Antibody Fv variants against a nucleotidyltransferase

Target, a nucleotidyltransferase or one domain of it: MKLSKEDIQKIKTVLELSPVDKAYIFGSYARGDADMDSDIDILLELDYSQHIGLAFVKIKNDLEDILKKPVDLLTEKSISKHISSFIKSDKKLIYER

Starting Fv: VH: QVQLVQSGAEVKKPGSSVKVSCKASGGTISDLIISWVRQAPGQGLEWMGWIFRKYGIINYAQKFQGRVIITADESSNTAYMELNSLKSEDTAVYYCAKGQPFANGRVKKIGISRLDIWGQGTMVTVSS VL: DIVLTQTPLSLPVSLGDQASISCRSSQSVVFINGTILLHWYLQKPGQSPKLLIYKVKWRYSGVPDRFSGSGSGTDFTLKISRVEAEDLGVYFCSQVDFDGRITFGAGTKLELK

In silico complex, binder last:
Amino acid sequence: MKLSKEDIQKIKTVLELSPVDKAYIFGSYARGDADMDSDIDILLELDYSQHIGLAFVKIKNDLEDILKKPVDLLTEKSISKHISSFIKSDKKLIYER
Amino acid sequence: QVQLVQSGAEVKKPGSSVKVSCKASGGTISDLIISWVRQAPGQGLEWMGWIFRKYGIINYAQKFQGRVIITADESSNTAYMELNSLKSEDTAVYYCAKGQPFANGRVKKIGISRLDIWGQGTMVTVSS
Amino acid sequence: DIVLTQTPLSLPVSLGDQASISCRSSQSVVFINGTILLHWYLQKPGQSPKLLIYKVKWRYSGVPDRFSGSGSGTDFTLKISRVEAEDLGVYFCSQVDFDGRITFGAGTKLELK
Repeated sequence: MKLSKEDIQKIKTVLELSPVDKAYIFGSYARGDADMDSDIDILLELDYSQHIGLAFVKIKNDLEDILKKPVDLLTEKSISKHISSFIKSDKKLIYER
Repeated sequence: QVQLVQSGAEVKKPGSSVKVSCKASGGTISDLIISWVRQAPGQGLEWMGWIFRKYGIINYAQKFQGRVIITADESSNTAYMELNSLKSEDTAVYYCAKGQPFANGRVKKIGISRLDIWGQGTMVTVSS
Repeated sequence: DIVLTQTPLSLPVSLGDQASISCRSSQSVVFINGTILLHWYLQKPGQSPKLLIYKVKWRYSGVPDRFSGSGSGTDFTLKISRVEAEDLGVYFCSQVDFDGRITFGAGTKLELK
């Protein structure tokens, strides 16, 4: 199962109002092997030239509200070597400012 | 759909070891997080450890560190849990369960979220 | 390590009752994005545990909407709006800490009066 065009548009709508430069999906939705219980894994590149504050948590909550599914957000600053290997193999760009 | 089928019941003497197998179907073992959880008769659930073979990650519960060995074999698509120096209090049903990956926050490695698919359990009885 | 305290340990009910089970964590474990890895499992007699609710509030597929989860910080609740016979068994809460280690509560037995 992959994200629908409608789901991708919902994500873009939330991110356009947020201090986000780029967003990628990774994990099962990026590979196309997600099921109805799969989390939506999203990597954000934030615009740190703006005040971030609580924006990261707000983005997660807004995405979950519009998608009706759990969303796992990461930022590029939180990526470790092992997480980078997990993400690098299957990430897909879905939003760019 | 992933399914997990465990090896049959075992009766062991104190001081010996047991190795329980957990064969996966509907998925490749190295792509799965496999957790081991035991339940003594009439008792609750006790986590023992989990393995994510693809990333070389093994995480053991502190109580079992040094006594348990968790492995996964890609050629047989099977995970194993070996418990050494058995005592009568190790008498329990041993479950394997598939975990969902979780990659967020303070953890420098990929971790586990929840246990969504469980094997049928393996009864291990330790008696003289 | 996290310690999870479930109350009550035994919950006698009549069919159709509302039921509420508490899980209290010894530590607040909230990941950077606000995620809490607090889950609920049901074990029916003679069966393996089955996932019921994950990440505090999300129902696993096939779980009826009479089940709901809530909570924050260290206090979490599972509610059953109308208990049915298939709901009887032992309910376990579980939490994953920052190191990926799993803890289970002692269980709550939901049983007929």

The site ran from an acidic loop (M36 to D39), across a strand (D72 to L74) and the neighboring P70, to a helical patch around H82, I83 and F86. The starting light chain (LC) met the loop and strand, while the heavy chain (HC) covered the helical patch and reached D37, D39 and D72. All structures and binding outcomes here are computational predictions, not experimental measurements.

Numbering is sequential along each chain. Binder residues carry HC or LC, and unprefixed residues belong to the target. Each variant was compared with its parent, the best design up to that point.

Variant 1. HC Y55P replaced a CDR-H2 tyrosine that packed against F86. The model found binding about as likely as before, and the parent stayed. Proline made no steady contact, and HC P101 and HC A103 also left F86, so these contacts seemed dispensable here.

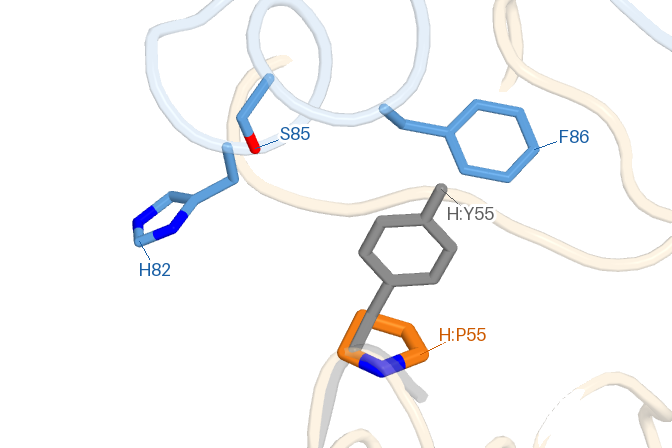
HC Y55P beside H82, S85 and F86, with the old side chain gray, the new one orange and target residues blue. These views use one predicted model apiece and draw its polar contacts as dashes; the text goes by what most predictions agree on, which may be fewer bonds.

Variant 2. LC S61F changed a CDR-L2 serine that lay against M36 and hydrogen-bonded to D37 through both backbone and side chain. This variant was less likely to bind, by the model, and was dropped. Phenylalanine kept only the M36 contact, and HC D116 came close to the like-charged D37. The acidic loop probably needed a small hydrogen-bonding partner.

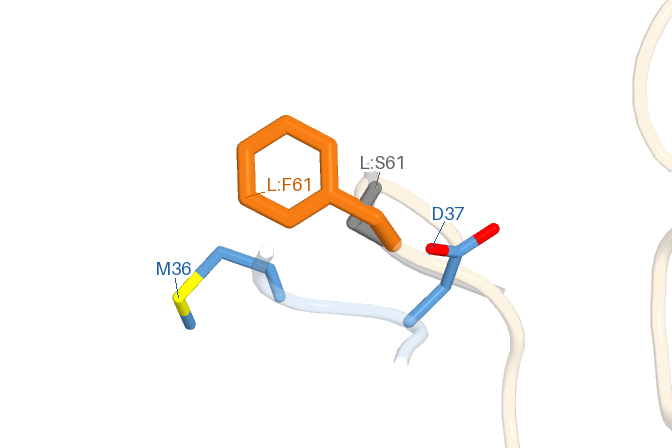
LC S61F with M36 and D37.

Variant 3. HC N104T altered a CDR-H3 residue that only grazed L73 and L74. Predicted binding was essentially unchanged, so the parent stood. Threonine brushed L74, S78 and I83, and neither side chain appeared to contribute much.

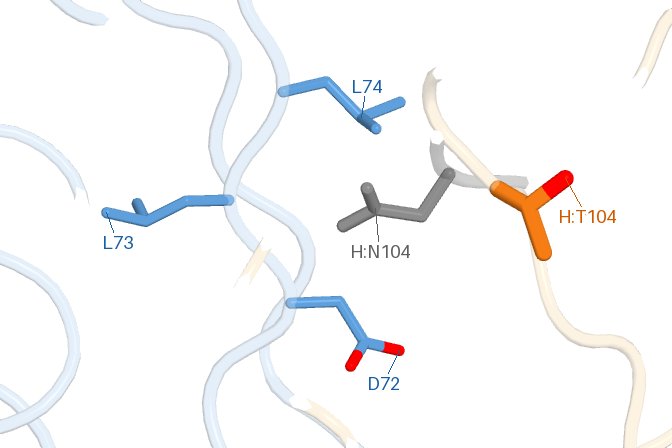
HC N104T with D72, L73 and L74.

Variant 4. LC Y54H/S61I changed that CDR-L2 serine again, along with a framework tyrosine that packed on P70 and hydrogen-bonded to the D37 backbone. The modeled chance of binding fell, and the pair was discarded. Histidine still met P70 and isoleucine met M36, but neither bonded to D37. This fitted variant 2, although the two substitutions' effects could not be separated.

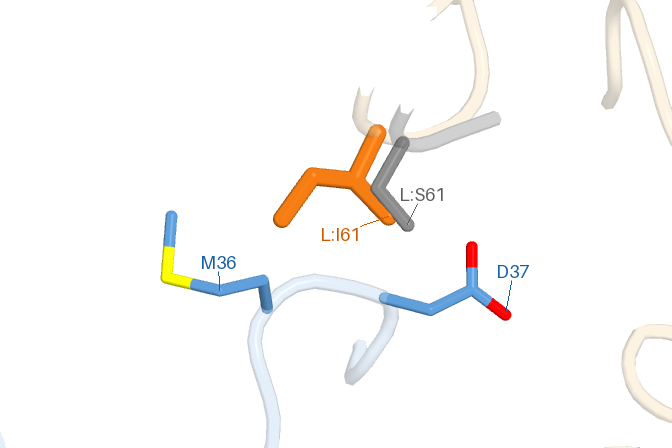
LC S61I with M36 and D37.

Variant 5. LC T35I replaced a CDR-L1 threonine in light contact with K60 and D72. By the model, the result was more likely to bind, and it became the parent. Isoleucine only skimmed K60, V71 and D72. Elsewhere, HC K108 gained packing on S78 and S80 and a hydrogen bond to the K77 backbone, while LC N33 lost its F56 and K60 contacts and its bond to L73. The benefit may have come from this redistribution, since local contacts did not explain it.

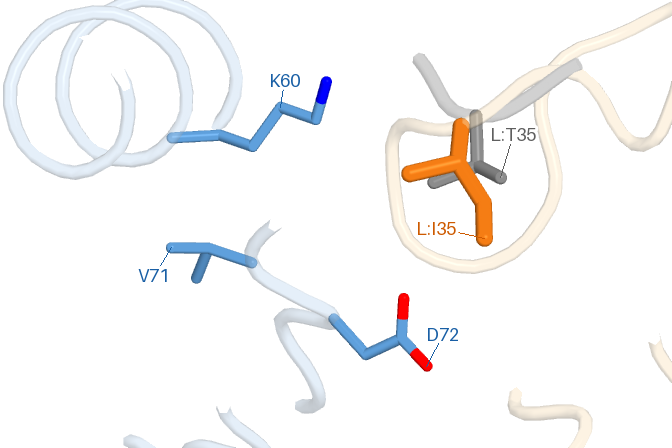
LC T35I with K60, V71 and D72.

Variant 6. HC R114W/LC Y60K changed two residues at the acidic loop. The CDR-H3 arginine had formed a salt bridge with D39 and a hydrogen bond to the D37 backbone, and the CDR-L2 tyrosine had packed on D37. Binding became far less likely in the model, and the parent was kept. Lysine formed a salt bridge with D37, but tryptophan merely rested on D39, and HC D116 approached the like-charged D35. Losing the arginine's charge and hydrogen bond was the likelier cause, though it was not tested alone.

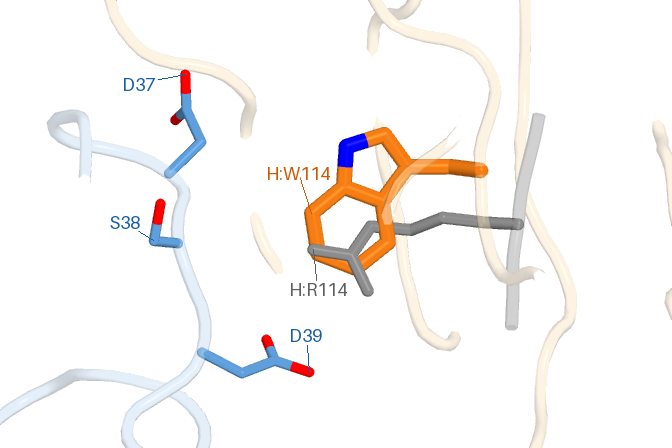
HC R114W with D37, S38 and D39.

Variant 7. HC I110Y enlarged a CDR-H3 residue that packed against F86. The model rated this variant less likely to bind, and it was set aside. Tyrosine still reached F86, but HC P101 and HC A103 lost it, and HC Y55 left S85. Like charges met at R31 and D33, alongside a new salt bridge from HC K98 to D35. The ring probably disturbed the fit of its neighbors.

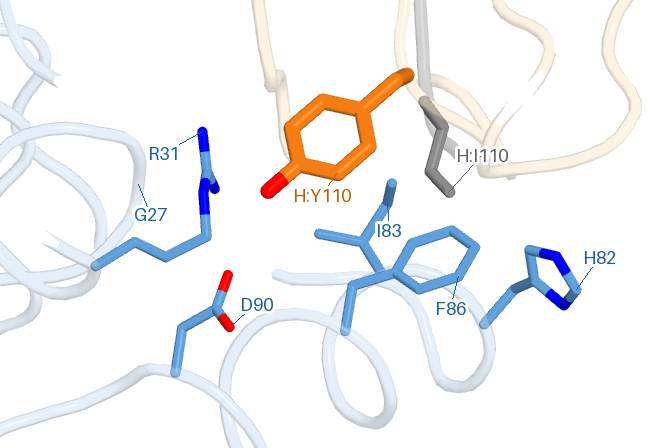
HC I110Y with G27, R31, H82, I83, F86 and D90.

Variant 8. HC I110N put a polar side chain in place of the same isoleucine on F86. The predicted likelihood of binding dropped sharply, leaving the parent in place. Asparagine held no steady contact, the same neighboring contacts disappeared, and the Fv shifted on the target. Together with variant 7, this suggested a need for a compact hydrophobic residue.

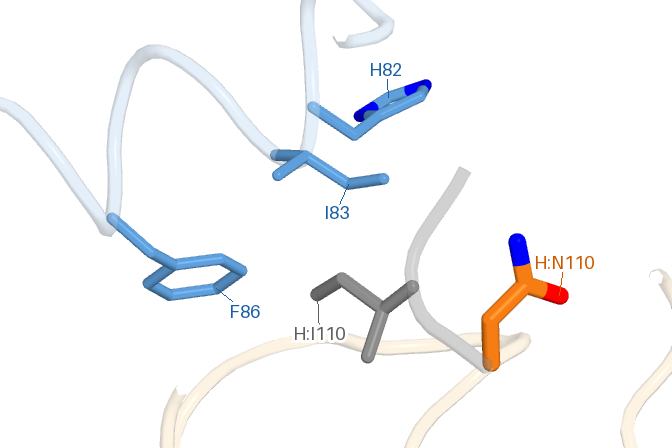
HC I110N with H82, I83 and F86.

Variant 9. HC G105P/LC Y60K combined a change at a CDR-H3 glycine, which barely reached L74 and S78, with replacement of the tyrosine on D37. The pair was more likely to bind, by the model, and both were carried forward. Proline packed on L74, and lysine again formed a salt bridge with D37. HC I110 gained I83, and LC N33 recovered F56 and its bond to L73, though a few other contacts were lost. Proline may have stiffened the loop while adding hydrophobic contact, but neither substitution could be credited alone.

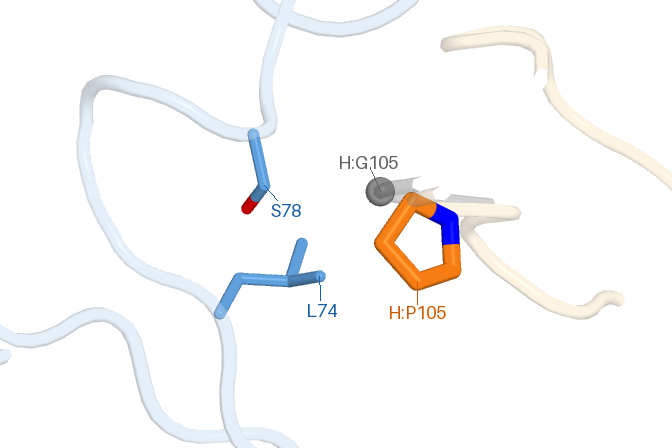
HC G105P with L74 and S78.

Variant 10. LC I32L swapped a CDR-L1 residue at the edge of F56 for its isomer. The model saw no real difference, and the parent remained. Leucine touched F56 and V57 only lightly, consistent with a peripheral position.

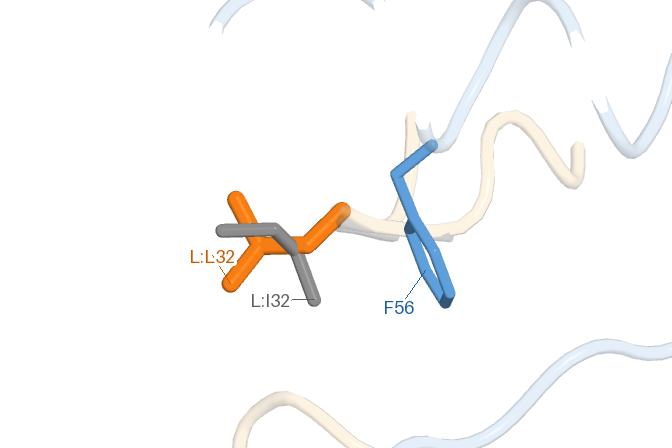
LC I32L with F56.

Variant 11. LC I35P/W58I replaced the isoleucine now packed on D72 and a CDR-L2 tryptophan spanning E64, K68, K69 and P70. This combination was much less likely to bind in the model and was not kept. Proline scarcely reached D72, and the new isoleucine held only P70. LC N33 lost its bond to L73, and LC Y54 left P70. Both a distorted CDR-L1 and the smaller side chain at LC 58 could have contributed.

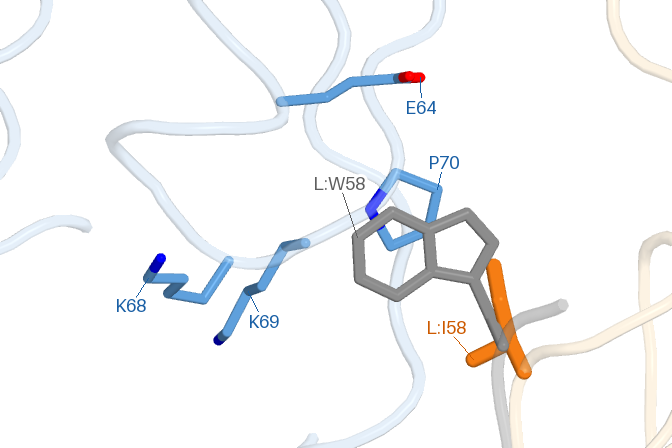
LC W58I with E64, K68, K69 and P70.

Variant 12. LC W58H changed only the tryptophan covering E64, K68, K69 and P70. Modeled binding again became less likely, and the parent was retained. Histidine, like isoleucine, reached just P70. The broad indole ring was probably needed to cover the long side chains around it.

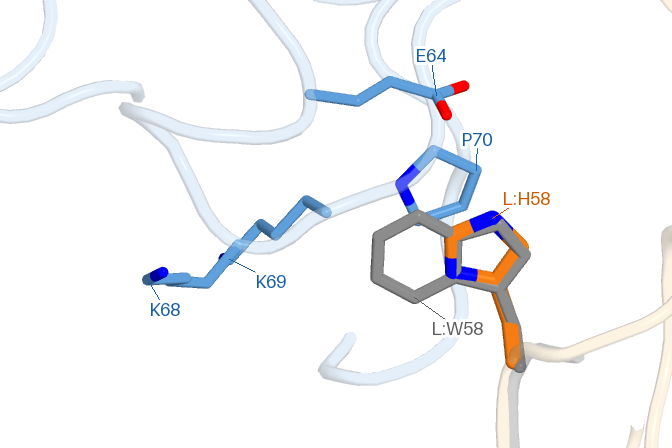
LC W58H with E64, K68, K69 and P70.

Variant 13. LC I35T returned the residue packed on D72 to its starting identity. The model judged the reversion more likely to bind, making it the new parent. Threonine now hydrogen-bonded to D72, which it had not done originally, and HC F102 regained packing there. The contrast with variant 5 suggested that the substitutions from variant 9 had changed how this position met the target.

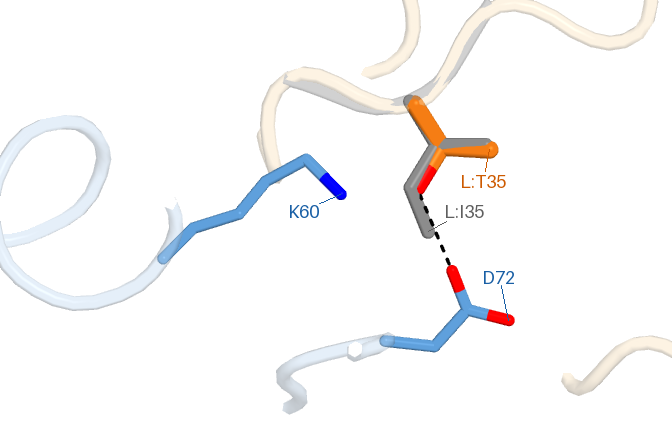
LC I35T with K60 and D72.

Variant 14. HC Y55I/F102H replaced the tyrosine on F86 and a CDR-H3 phenylalanine lying against D72. Binding was predicted to be less likely, so neither was adopted. Isoleucine made no steady contact, although HC F52 picked up F86, and histidine barely met D72. Because HC 55 had tolerated proline, losing the phenylalanine was the more plausible cause, but it was not isolated.

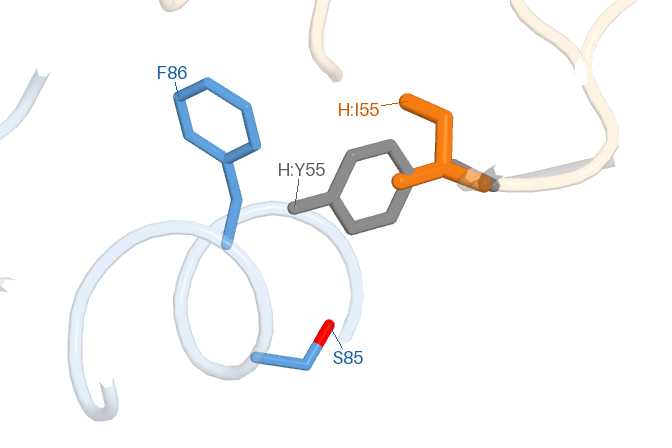
HC Y55I with S85 and F86.

Variant 15. LC K60I replaced the lysine that formed a salt bridge with D37. The modeled likelihood of binding held about level, and the parent kept its lysine. Isoleucine packed on D37 instead. The salt bridge thus seemed optional, which pointed indirectly to the proline as the main contributor in variant 9.

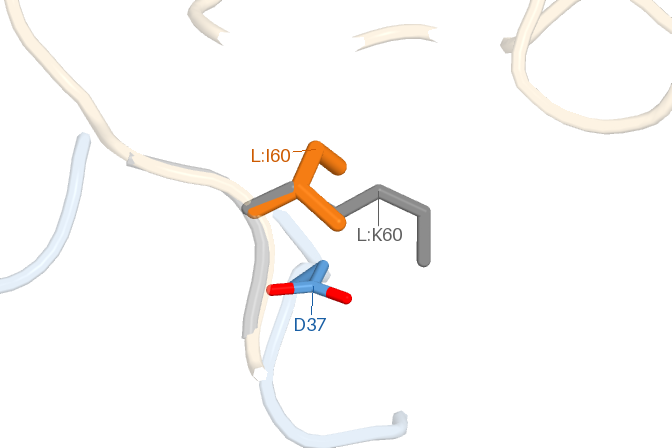
LC K60I with D37.

Variant 16. HC P105L replaced the proline packed on L74. Leucine made the Fv less likely to bind, by the model, and was not kept. It reached more of the target (F56, L74 and S78), but HC K108 lost K77 and S78, and HC K109 lost H82. Proline's value probably lay in shaping the loop so that its neighbors could engage.

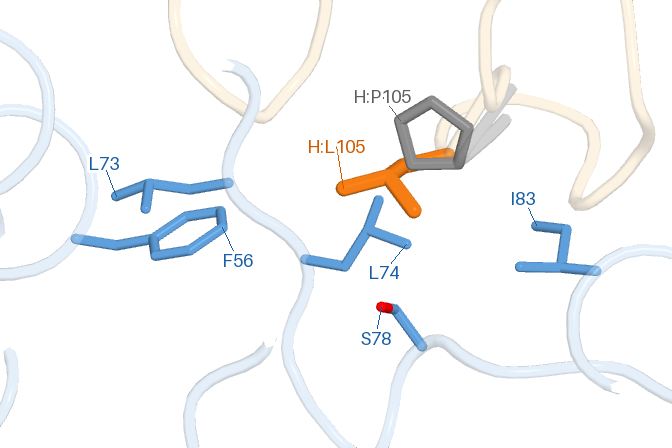
HC P105L with F56, L73, L74, S78 and I83.

The best design was variant 13, which differed from the start only by HC G105P/LC Y60K. By the model, it was far more likely to bind than the starting Fv, and its interface was predicted with confidence.

Final Fv: VH: QVQLVQSGAEVKKPGSSVKVSCKASGGTISDLIISWVRQAPGQGLEWMGWIFRKYGIINYAQKFQGRVIITADESSNTAYMELNSLKSEDTAVYYCAKGQPFANPRVKKIGISRLDIWGQGTMVTVSS VL: DIVLTQTPLSLPVSLGDQASISCRSSQSVVFINGTILLHWYLQKPGQSPKLLIYKVKWRKSGVPDRFSGSGSGTDFTLKISRVEAEDLGVYFCSQVDFDGRITFGAGTKLELK

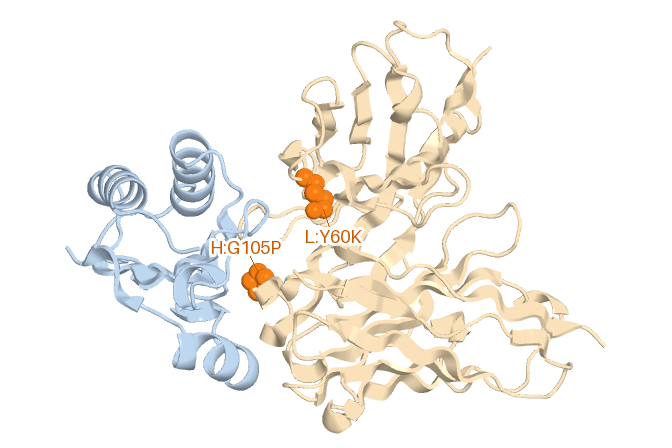
The final complex, with the target pale blue, the binder pale orange and side chains that differ from the start as orange spheres.

Against this target, the predictions favored hydrogen-bond donors and positive charge at the acidic loop: serine at LC 61 and, on evidence from paired substitutions, tyrosine at LC 54 and arginine at HC 114. LC K55 bridged D39 and D72 but was never varied. The surface around P70 suited a large aromatic at LC 58. Along the strand, the model preferred proline at HC 105 over L74 and, in the final background, threonine at LC 35 and probably phenylalanine at HC 102 against D72. F86 called for a compact hydrophobic side chain at HC 110.

HC 55, HC 104, LC 32 and LC 60 each tolerated a substitution. The predictions argued against trading hydrogen bonds to D37 for hydrophobic bulk, shrinking LC W58, making HC I110 polar or aromatic, and adding contact at HC 105 at the expense of the rest of CDR-H3.